The target is FliS, a bacterial protein that chaperones flagellin, the building block of the flagellar filament. The site is a largely helical surface where hydrophobic side chains sit beside charged ones, and the binder is an antibody Fv with a heavy and a light chain.

Target sequence: MSQTYYEENPAELDRWLRRCDEVLALLDCALRGCHTRSHPVVQESLRESMQCLELASEDIAGRVLGILDFCITESEQGRFDEAAEALADLKESWTEAIASIRRDRNRAANFN

Starting antibody: VH: EVQLVESGGGLVQPGGSLRLSCAASGYFIFLLDMNWVRQAPGKGLEWMGWINTLFEVMIYADSVKGRFTFSLDTSKSTAYLQMNSLRAEDTAVYYCARGRGKYGFDYWGQGTLVTVSS VL: DIQMTQSPSSLSASVGDRVTITCKASQNINSYLAWYQQKPGKAPKALIYSASNLQSGVPYRFSGSGSGTDFTLTISSLQPEDFATYYCQQLNSFPRTFGQGTKVEIK

Co-folded model of the target and the binder:
């Protein structure tokens, strides 16, 4: 039930997964910005990731955008370690979620 | 400070239903995953399932799939475990635990006891 | 599913002893293994993540080692507060299975 949008539109799911990969790459860029203590790199990377964002629900979108905005704000204030921790947690959570979704899609394809 | 508090345990007859809650505080519940783990009296730990709290993706252990349902209310910072068609072998202390992907469960609640008995 | 087998199931040791607990995975889990301590009537407490990384606030007498399928938890000098049951858990894949536990009793 919570996966209906993935099950009904296989081509849209594949496109969404590619968008997720693009977002994750930009989160990596932002993490490098935190490690080099560069607010402009963090801000640019995360704002670009917001443009790539394509989420099925406004509630989920609000959670992600809120975390990204928090990280931009923390990096502006010089709190790069706090931004990095949140970005690393977000990246790990996102990676595990899409890995699970890919696994379920592969099982469905193999049965058909 | 991070804190997880389970509630909702009690005595229930076989075939019955019960809903457990896991209230989280001290962090944003949607940032890190949530796990349910149970421990039957005198036995070891059994992983029951995982909630990706960001996208609300769920994975269930085979032993509970189809009978148990996870849900999340981020506005209340609370995860739920709906248990249906309960059996005697479901008697256990039920824990919620915060996970960091492949790096383990760093905070656990105190547990809530569920007893399934005639 | 990946089975996690702990050895021994229980042991008795004196304060000051070096204690070694092993955990074997039925398949390669890389280094995605955690160790937990559970005292009677209490929730588990995280000790080690990623096989060898000490959780914040855990005393340095605890250490972990191993990769692949064979892992070890070592307590270098056993203290009275270390009497507990210890569990390993693999997190390489789902289901995220626990070992059966090792009970450490202090003489």

Residues are numbered sequentially along each chain, not by an antibody scheme. Every structure and outcome here comes from computation, and none from an experiment. Each mutant is compared with the baseline, the best design up to that point.

What happens with heavy Y103→R? This CDR-H3 tyrosine only brushes target E92. The mutation is predicted to stabilize the complex greatly. The arginine forms a salt bridge with target D89, so a flexible, positive side chain appears to suit this acidic stretch better than a neutral ring does. This mutant becomes the baseline.

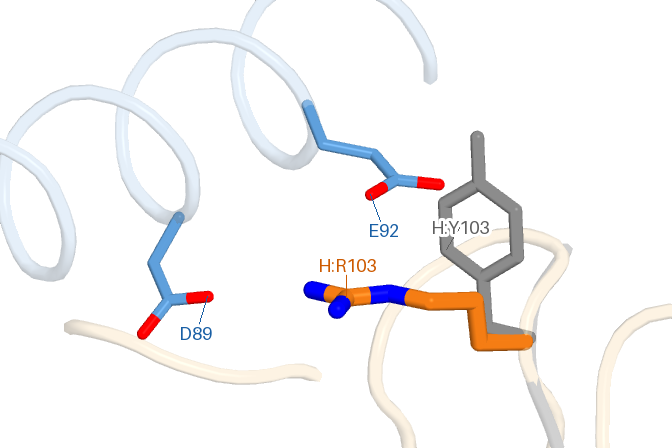
Heavy Y103→R beside target D89 and E92, with the old side chain in gray, the new one in orange and target residues in blue. Dashes in these pictures mark polar contacts in a single prediction; a bond that most other predictions lack is treated as absent in the text.

How does the pair heavy D33→L and L54→R fare? Heavy D33 grazes target S93, while heavy L54 rests against target L90 and W94 and hydrogen-bonds through its backbone to target R63. Predicted binding is severely impaired, and the mutant has no reliable placement on the target. Putting a charge into a hydrophobic patch, close to another arginine, is a plausible cause, though the change at 33 could also contribute.

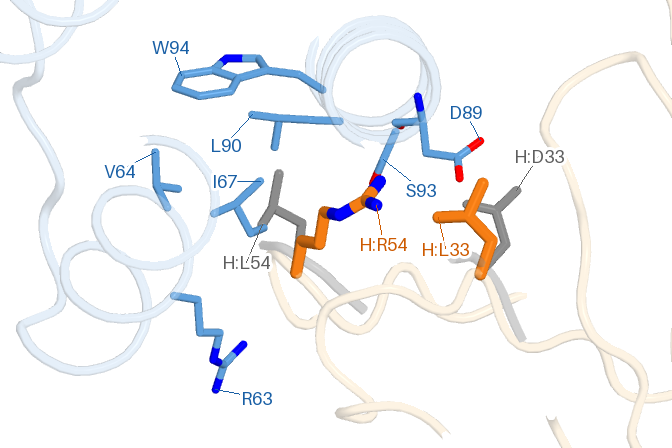
Overlay of heavy L54→R and D33→L with target R63, V64, I67, D89, L90, S93 and W94.

What about heavy F55→R with I59→M? Heavy F55, in CDR-H2, nestles among target L55, I60, W94 and A97, and heavy I59 lies at the edge of target S100 and R103. The pair is predicted to destabilize the complex sharply, again leaving no dependable structure. Arginine in the ring's oily surroundings is the likelier culprit, since burying a charge is costly, but the mutations are not tested separately.

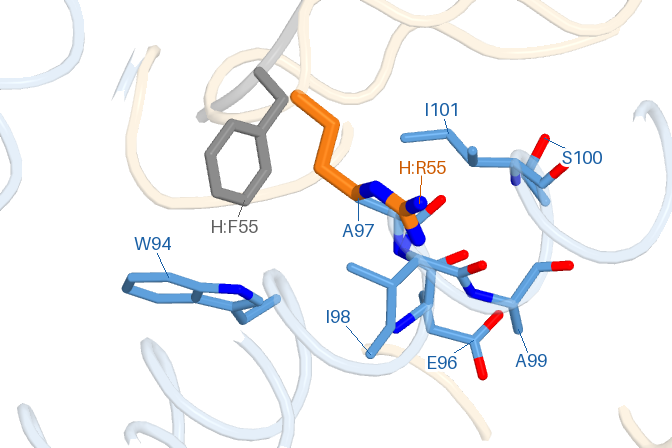
Overlay of heavy F55→R with target W94, E96, A97, I98, A99, S100 and I101.

Do heavy F30→Y and light L91→A make a difference? Heavy F30 leans on target R63 and I67, and light L91 has no consistent contact with the target. Predicted binding is essentially unchanged, so the baseline stays. The tyrosine keeps the phenylalanine's partners and the alanine makes no lasting contact, suggesting that the extra hydroxyl and the shorter side chain are both tolerated.

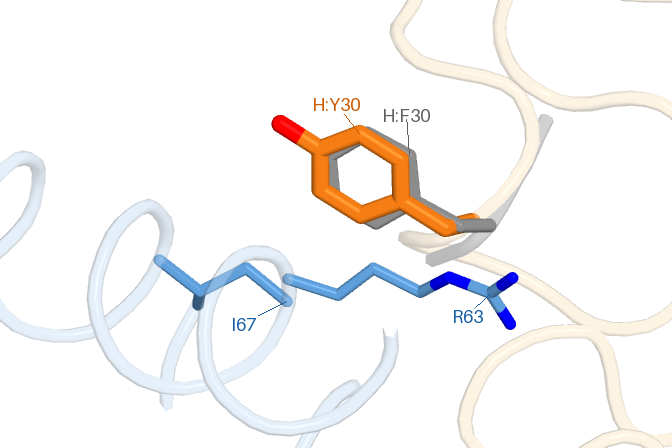
Heavy F30→Y beside target R63 and I67.

What follows from heavy I59→D and G101→N? Heavy I59 skims target S100 and R103, and heavy G101 skims target E92. Together the mutations are predicted to impair binding substantially. Yet the aspartate forms a salt bridge with target R103, the asparagine hydrogen-bonds to target E92, and light F94 gains contact with target R103. Meanwhile heavy L54 leaves target W94, and heavy K102 loses its backbone hydrogen bond to target E92. The new polar contacts may come at the expense of a better existing fit.

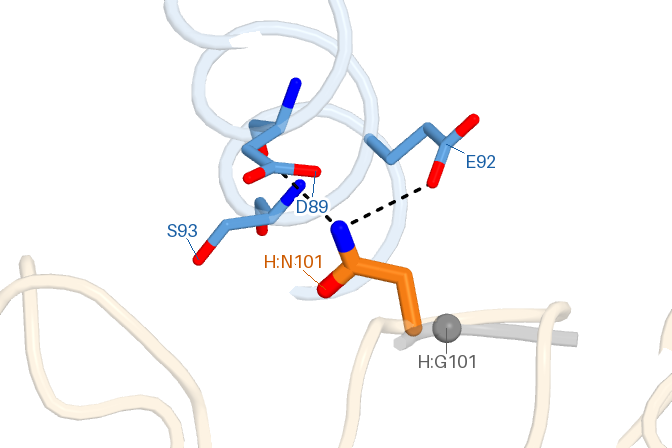
Heavy G101→N near target D89, E92 and S93.

How does CDR-H2 respond to heavy L54→P and F55→L? Both original residues touch target W94, with the leucine also against target L90 and the phenylalanine against target L55, I60 and A97. The result is a large predicted destabilization. Proline keeps the leucine's contacts, but the new leucine no longer reaches target L55, and heavy T53 loses its backbone hydrogen bond to target R63. Despite gains elsewhere, a more constrained loop and a smaller side chain may fill the patch less well.

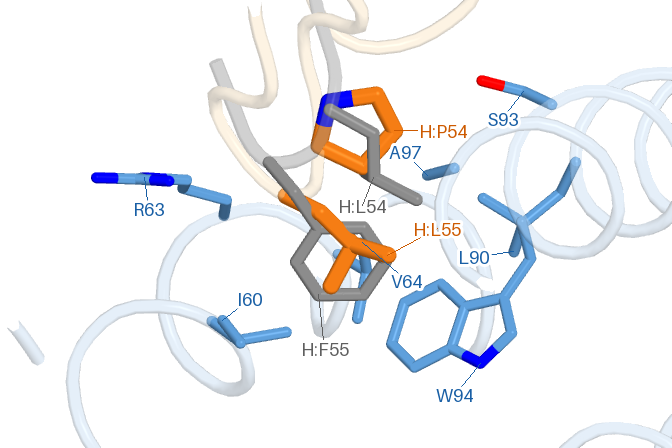
Heavy F55→L and L54→P among target I60, R63, V64, L90, S93, W94 and A97.

What does heavy R100→K do? This CDR-H3 arginine forms salt bridges with target E85 and D89. The swap is predicted to impair binding, and the baseline holds. Lysine pairs with the same acids, so the list of contacts does not explain the loss. Arginine's broad guanidinium group may engage the carboxylates better than a compact amine can.

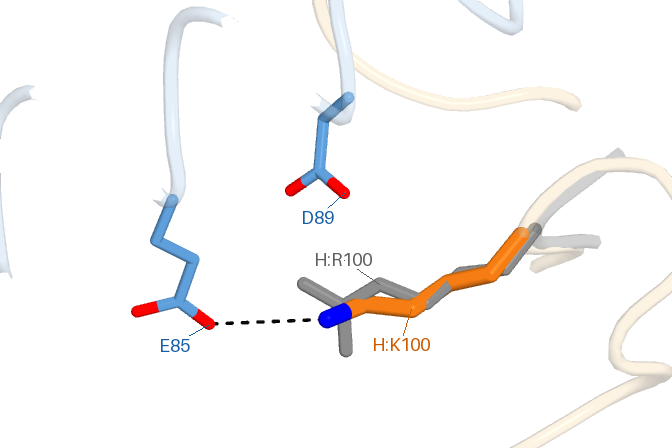
Heavy R100→K beside target E85 and D89.

Where do heavy L32→Y and G99→E lead? Heavy L32 lies against target D89, and heavy G99 makes no persistent target contact. This mutant is predicted to improve binding and takes over as the baseline. The new side chains offer little explanation: the tyrosine only grazes target D89, and the glutamate sits near the like charge of target E96.

The benefit may be indirect. Heavy D33 gains a hydrogen bond to target S93, heavy W50 reaches target A97, and heavy L54 reaches target I60, although CDR-H2 also gives up contacts with target L55, R63 and L90. Neither mutation can be credited alone.

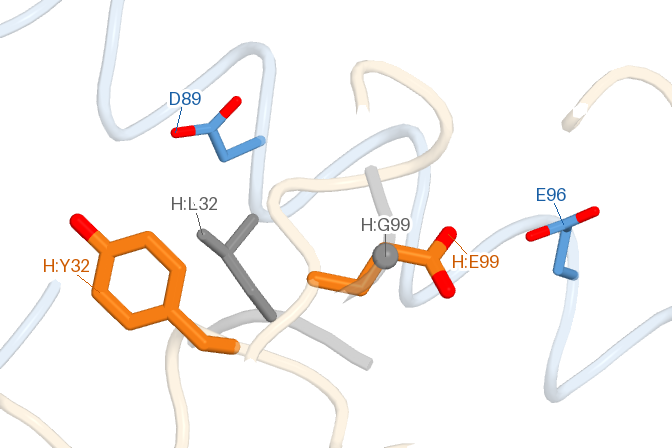
Heavy L32→Y and G99→E with target D89 and E96.

What is the effect of heavy W50→R and G101→R? Heavy W50 covers target E96 and A97, while heavy G101 lightly touches target D89, E92 and S93. The complex is predicted to be less stable. Heavy R50 does form a salt bridge with target E96, as does heavy R101 with target E92, but the antibody shifts, and contacts with target L90, S93 and A97 are lost as others form. Matching charges apparently cannot make up for removing a broad ring, crowding a glycine position, or both.

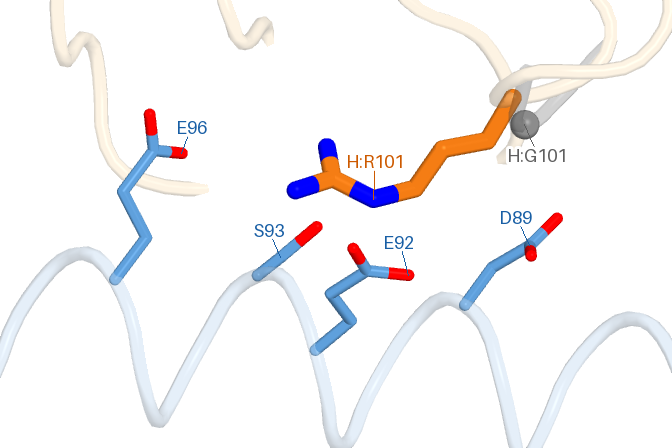
Overlay of heavy G101→R with target D89, E92, S93 and E96.

And heavy F30→E with E56→Y? Both original residues meet target R63, the phenylalanine by packing and the glutamate through a salt bridge. Binding is predicted to suffer badly. Heavy E30 touches target R63 without forming a salt bridge, and heavy Y56 lies against target Y5 instead. Heavy R100 and K102 also lose packing against target D89 and E92, respectively. Leaving target R63 without its acidic partner is a likely factor, though the lost ring may matter too.

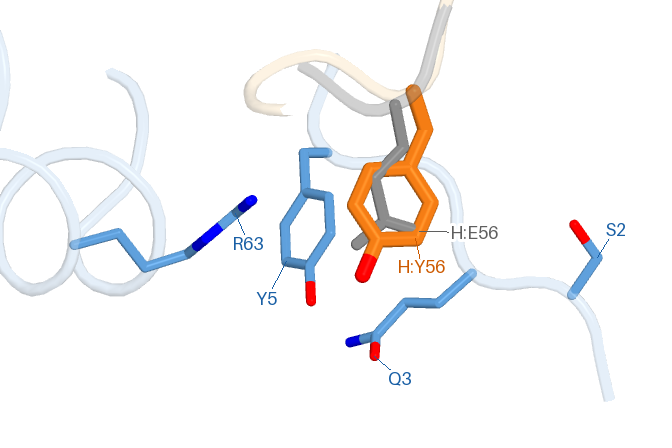
Heavy E56→Y with target S2, Q3, Y5 and R63.

What comes of heavy K102→D? The lysine lies along target E92 and E96. This single mutation is predicted to destabilize the complex severely, and no trustworthy binding position emerges. A short, negative side chain between these glutamates would probably be repelled, and would also lose the lysine's long packing surface.

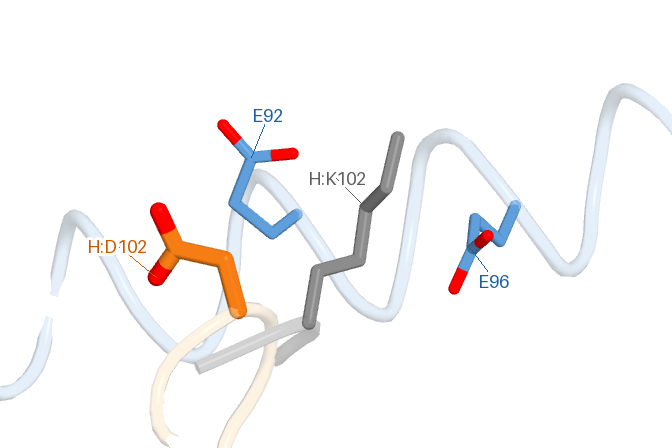
Overlay of heavy K102→D with target E92 and E96.

How about heavy F30→K and K102→L? Heavy F30 contacts target R63, and heavy K102 contacts target E92 and E96. Predicted binding is far weaker, with the antibody's position left uncertain. The pair puts a positive charge near the target's arginine and takes one away from its glutamates. Either could be responsible, but the result is consistent with a need for positive charge at heavy 102.

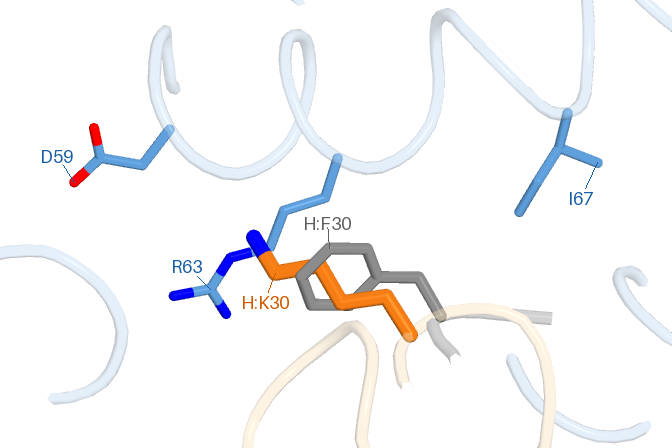
Overlay of heavy F30→K with target D59, R63 and I67.

What changes with heavy D33→S and T53→L? Heavy D33 hydrogen-bonds to target S93 but sits near the like-charged target E96, and heavy T53 just reaches target R63. The pair is predicted to stabilize the complex, making it the new baseline. The serine has no stable target contact, and the leucine still only brushes target R63. Heavy Y32 now presses against target D89 and hydrogen-bonds to it, while heavy W50 lets go of target A97. Relief of charge repulsion may help, although neither mutation is isolated, and the earlier mutant with leucine at 33 also removed that charge and fared poorly.

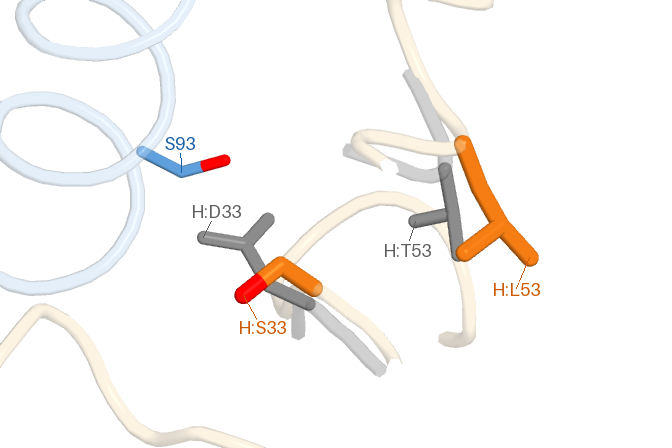
Heavy D33→S and T53→L with target S93.

How do heavy F28→N and F30→Y play out in CDR-H1? Heavy F28 spreads over target G66, I67 and F70, and heavy F30 touches target R63. The complex is predicted to be about as stable as before, and the baseline is kept. The asparagine retains only target I67, the tyrosine stays on target R63, and heavy Y32 loses its hydrogen bond to target D89. New contacts from heavy W50 and V57 to target A97 may offset those losses.

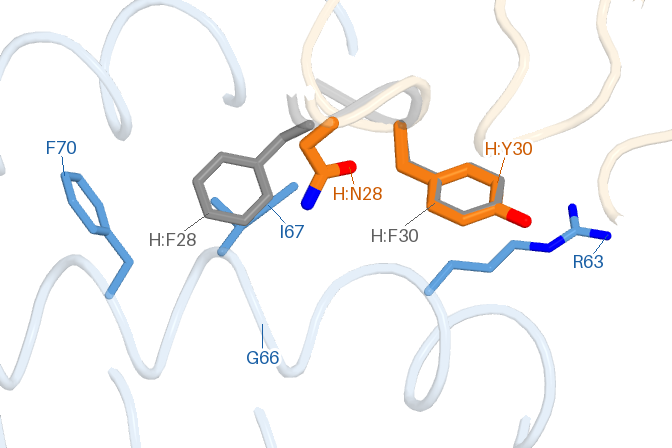
Heavy F28→N and F30→Y beside target R63, G66, I67 and F70.

What results from heavy Y32→D and R100→H? Heavy Y32 hydrogen-bonds to target D89, and heavy R100 forms salt bridges with target E85 and D89. The mutant is predicted to impair binding markedly. The antibody moves, with the aspartate hydrogen-bonding to target S93 and the histidine to target D89 and E92, while heavy F28 slips off target G66 and F70. Adding an acid and trading arginine for a mostly neutral histidine probably both work against this negative surface.

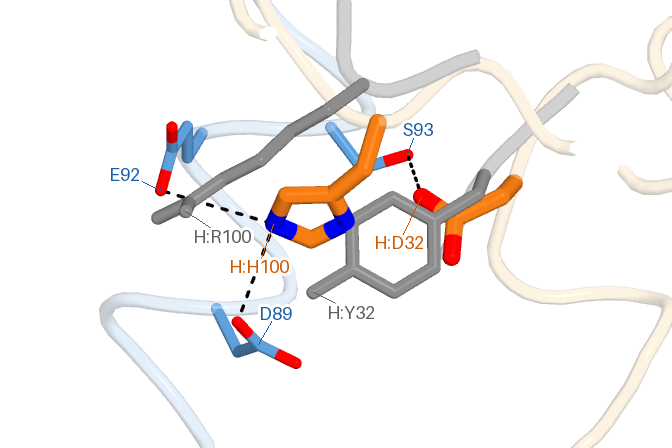
Overlay of heavy R100→H and Y32→D with target D89, E92 and S93.

What does heavy R100→Y do on its own? It replaces the same arginine that lies against target E85 and D89. A large loss of stability is predicted. The antibody shifts, and the tyrosine settles against target F70, E82 and A86, hydrogen-bonding to the backbone of target E82. Heavy L31 loses target D89 and L90. The missing salt bridges likely helped hold the antibody in place, and aromatic packing does not seem to replace them.

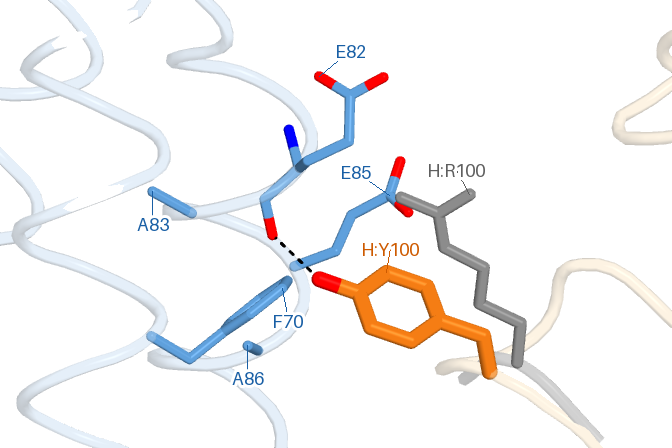
Overlay of heavy R100→Y with target F70, E82, A83, E85 and A86.

The best design overall carries heavy L32→Y, D33→S, T53→L, G99→E and Y103→R, with the light chain unchanged. It is predicted to bind far better than the starting antibody, and its interface is modelled with confidence.

Final antibody: VH: EVQLVESGGGLVQPGGSLRLSCAASGYFIFLYSMNWVRQAPGKGLEWMGWINLLFEVMIYADSVKGRFTFSLDTSKSTAYLQMNSLRAEDTAVYYCARERGKRGFDYWGQGTLVTVSS VL: DIQMTQSPSSLSASVGDRVTITCKASQNINSYLAWYQQKPGKAPKALIYSASNLQSGVPYRFSGSGSGTDFTLTISSLQPEDFATYYCQQLNSFPRTFGQGTKVEIK

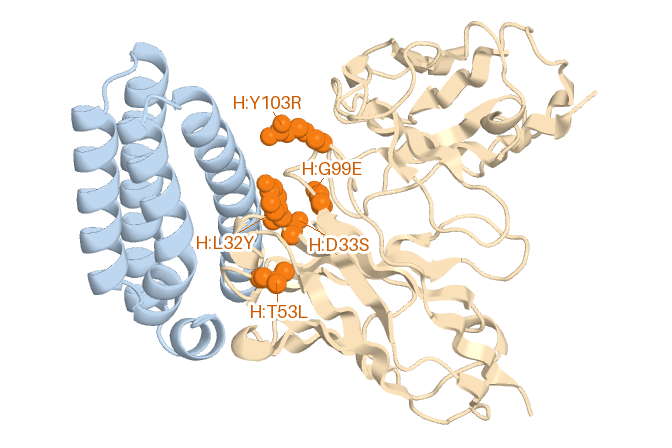
The whole final complex, with the target in pale blue, the antibody in pale orange and side chains that differ from the start as orange spheres.

The predictions favor a binder that meets the acidic stretch of target E85, D89, E92 and E96 with well-placed positive side chains. That means arginine at heavy 100, where even lysine falls short, arginine at heavy 103 and lysine at heavy 102. In the final model, light R96 adds a salt bridge to target E96, and heavy Y32 hydrogen-bonds to target D89.

The hydrophobic patch around target I60, V64, W94 and A97 appears to want leucine at heavy 54 and phenylalanine at heavy 55, with heavy L31 covering target I67 and L90 nearby. Target R63 is best served by glutamate at heavy 56 and an aromatic ring, phenylalanine or tyrosine, at heavy 30. Heavy 28 seems more forgiving.

The predictions argue against charge in the hydrophobic patch, an acid at heavy 102 and any tested substitute for heavy R100. Mutants that enlarge heavy G101 also fare worse, though each carries a second mutation. An extra salt bridge seems worth having only when the surrounding fit survives.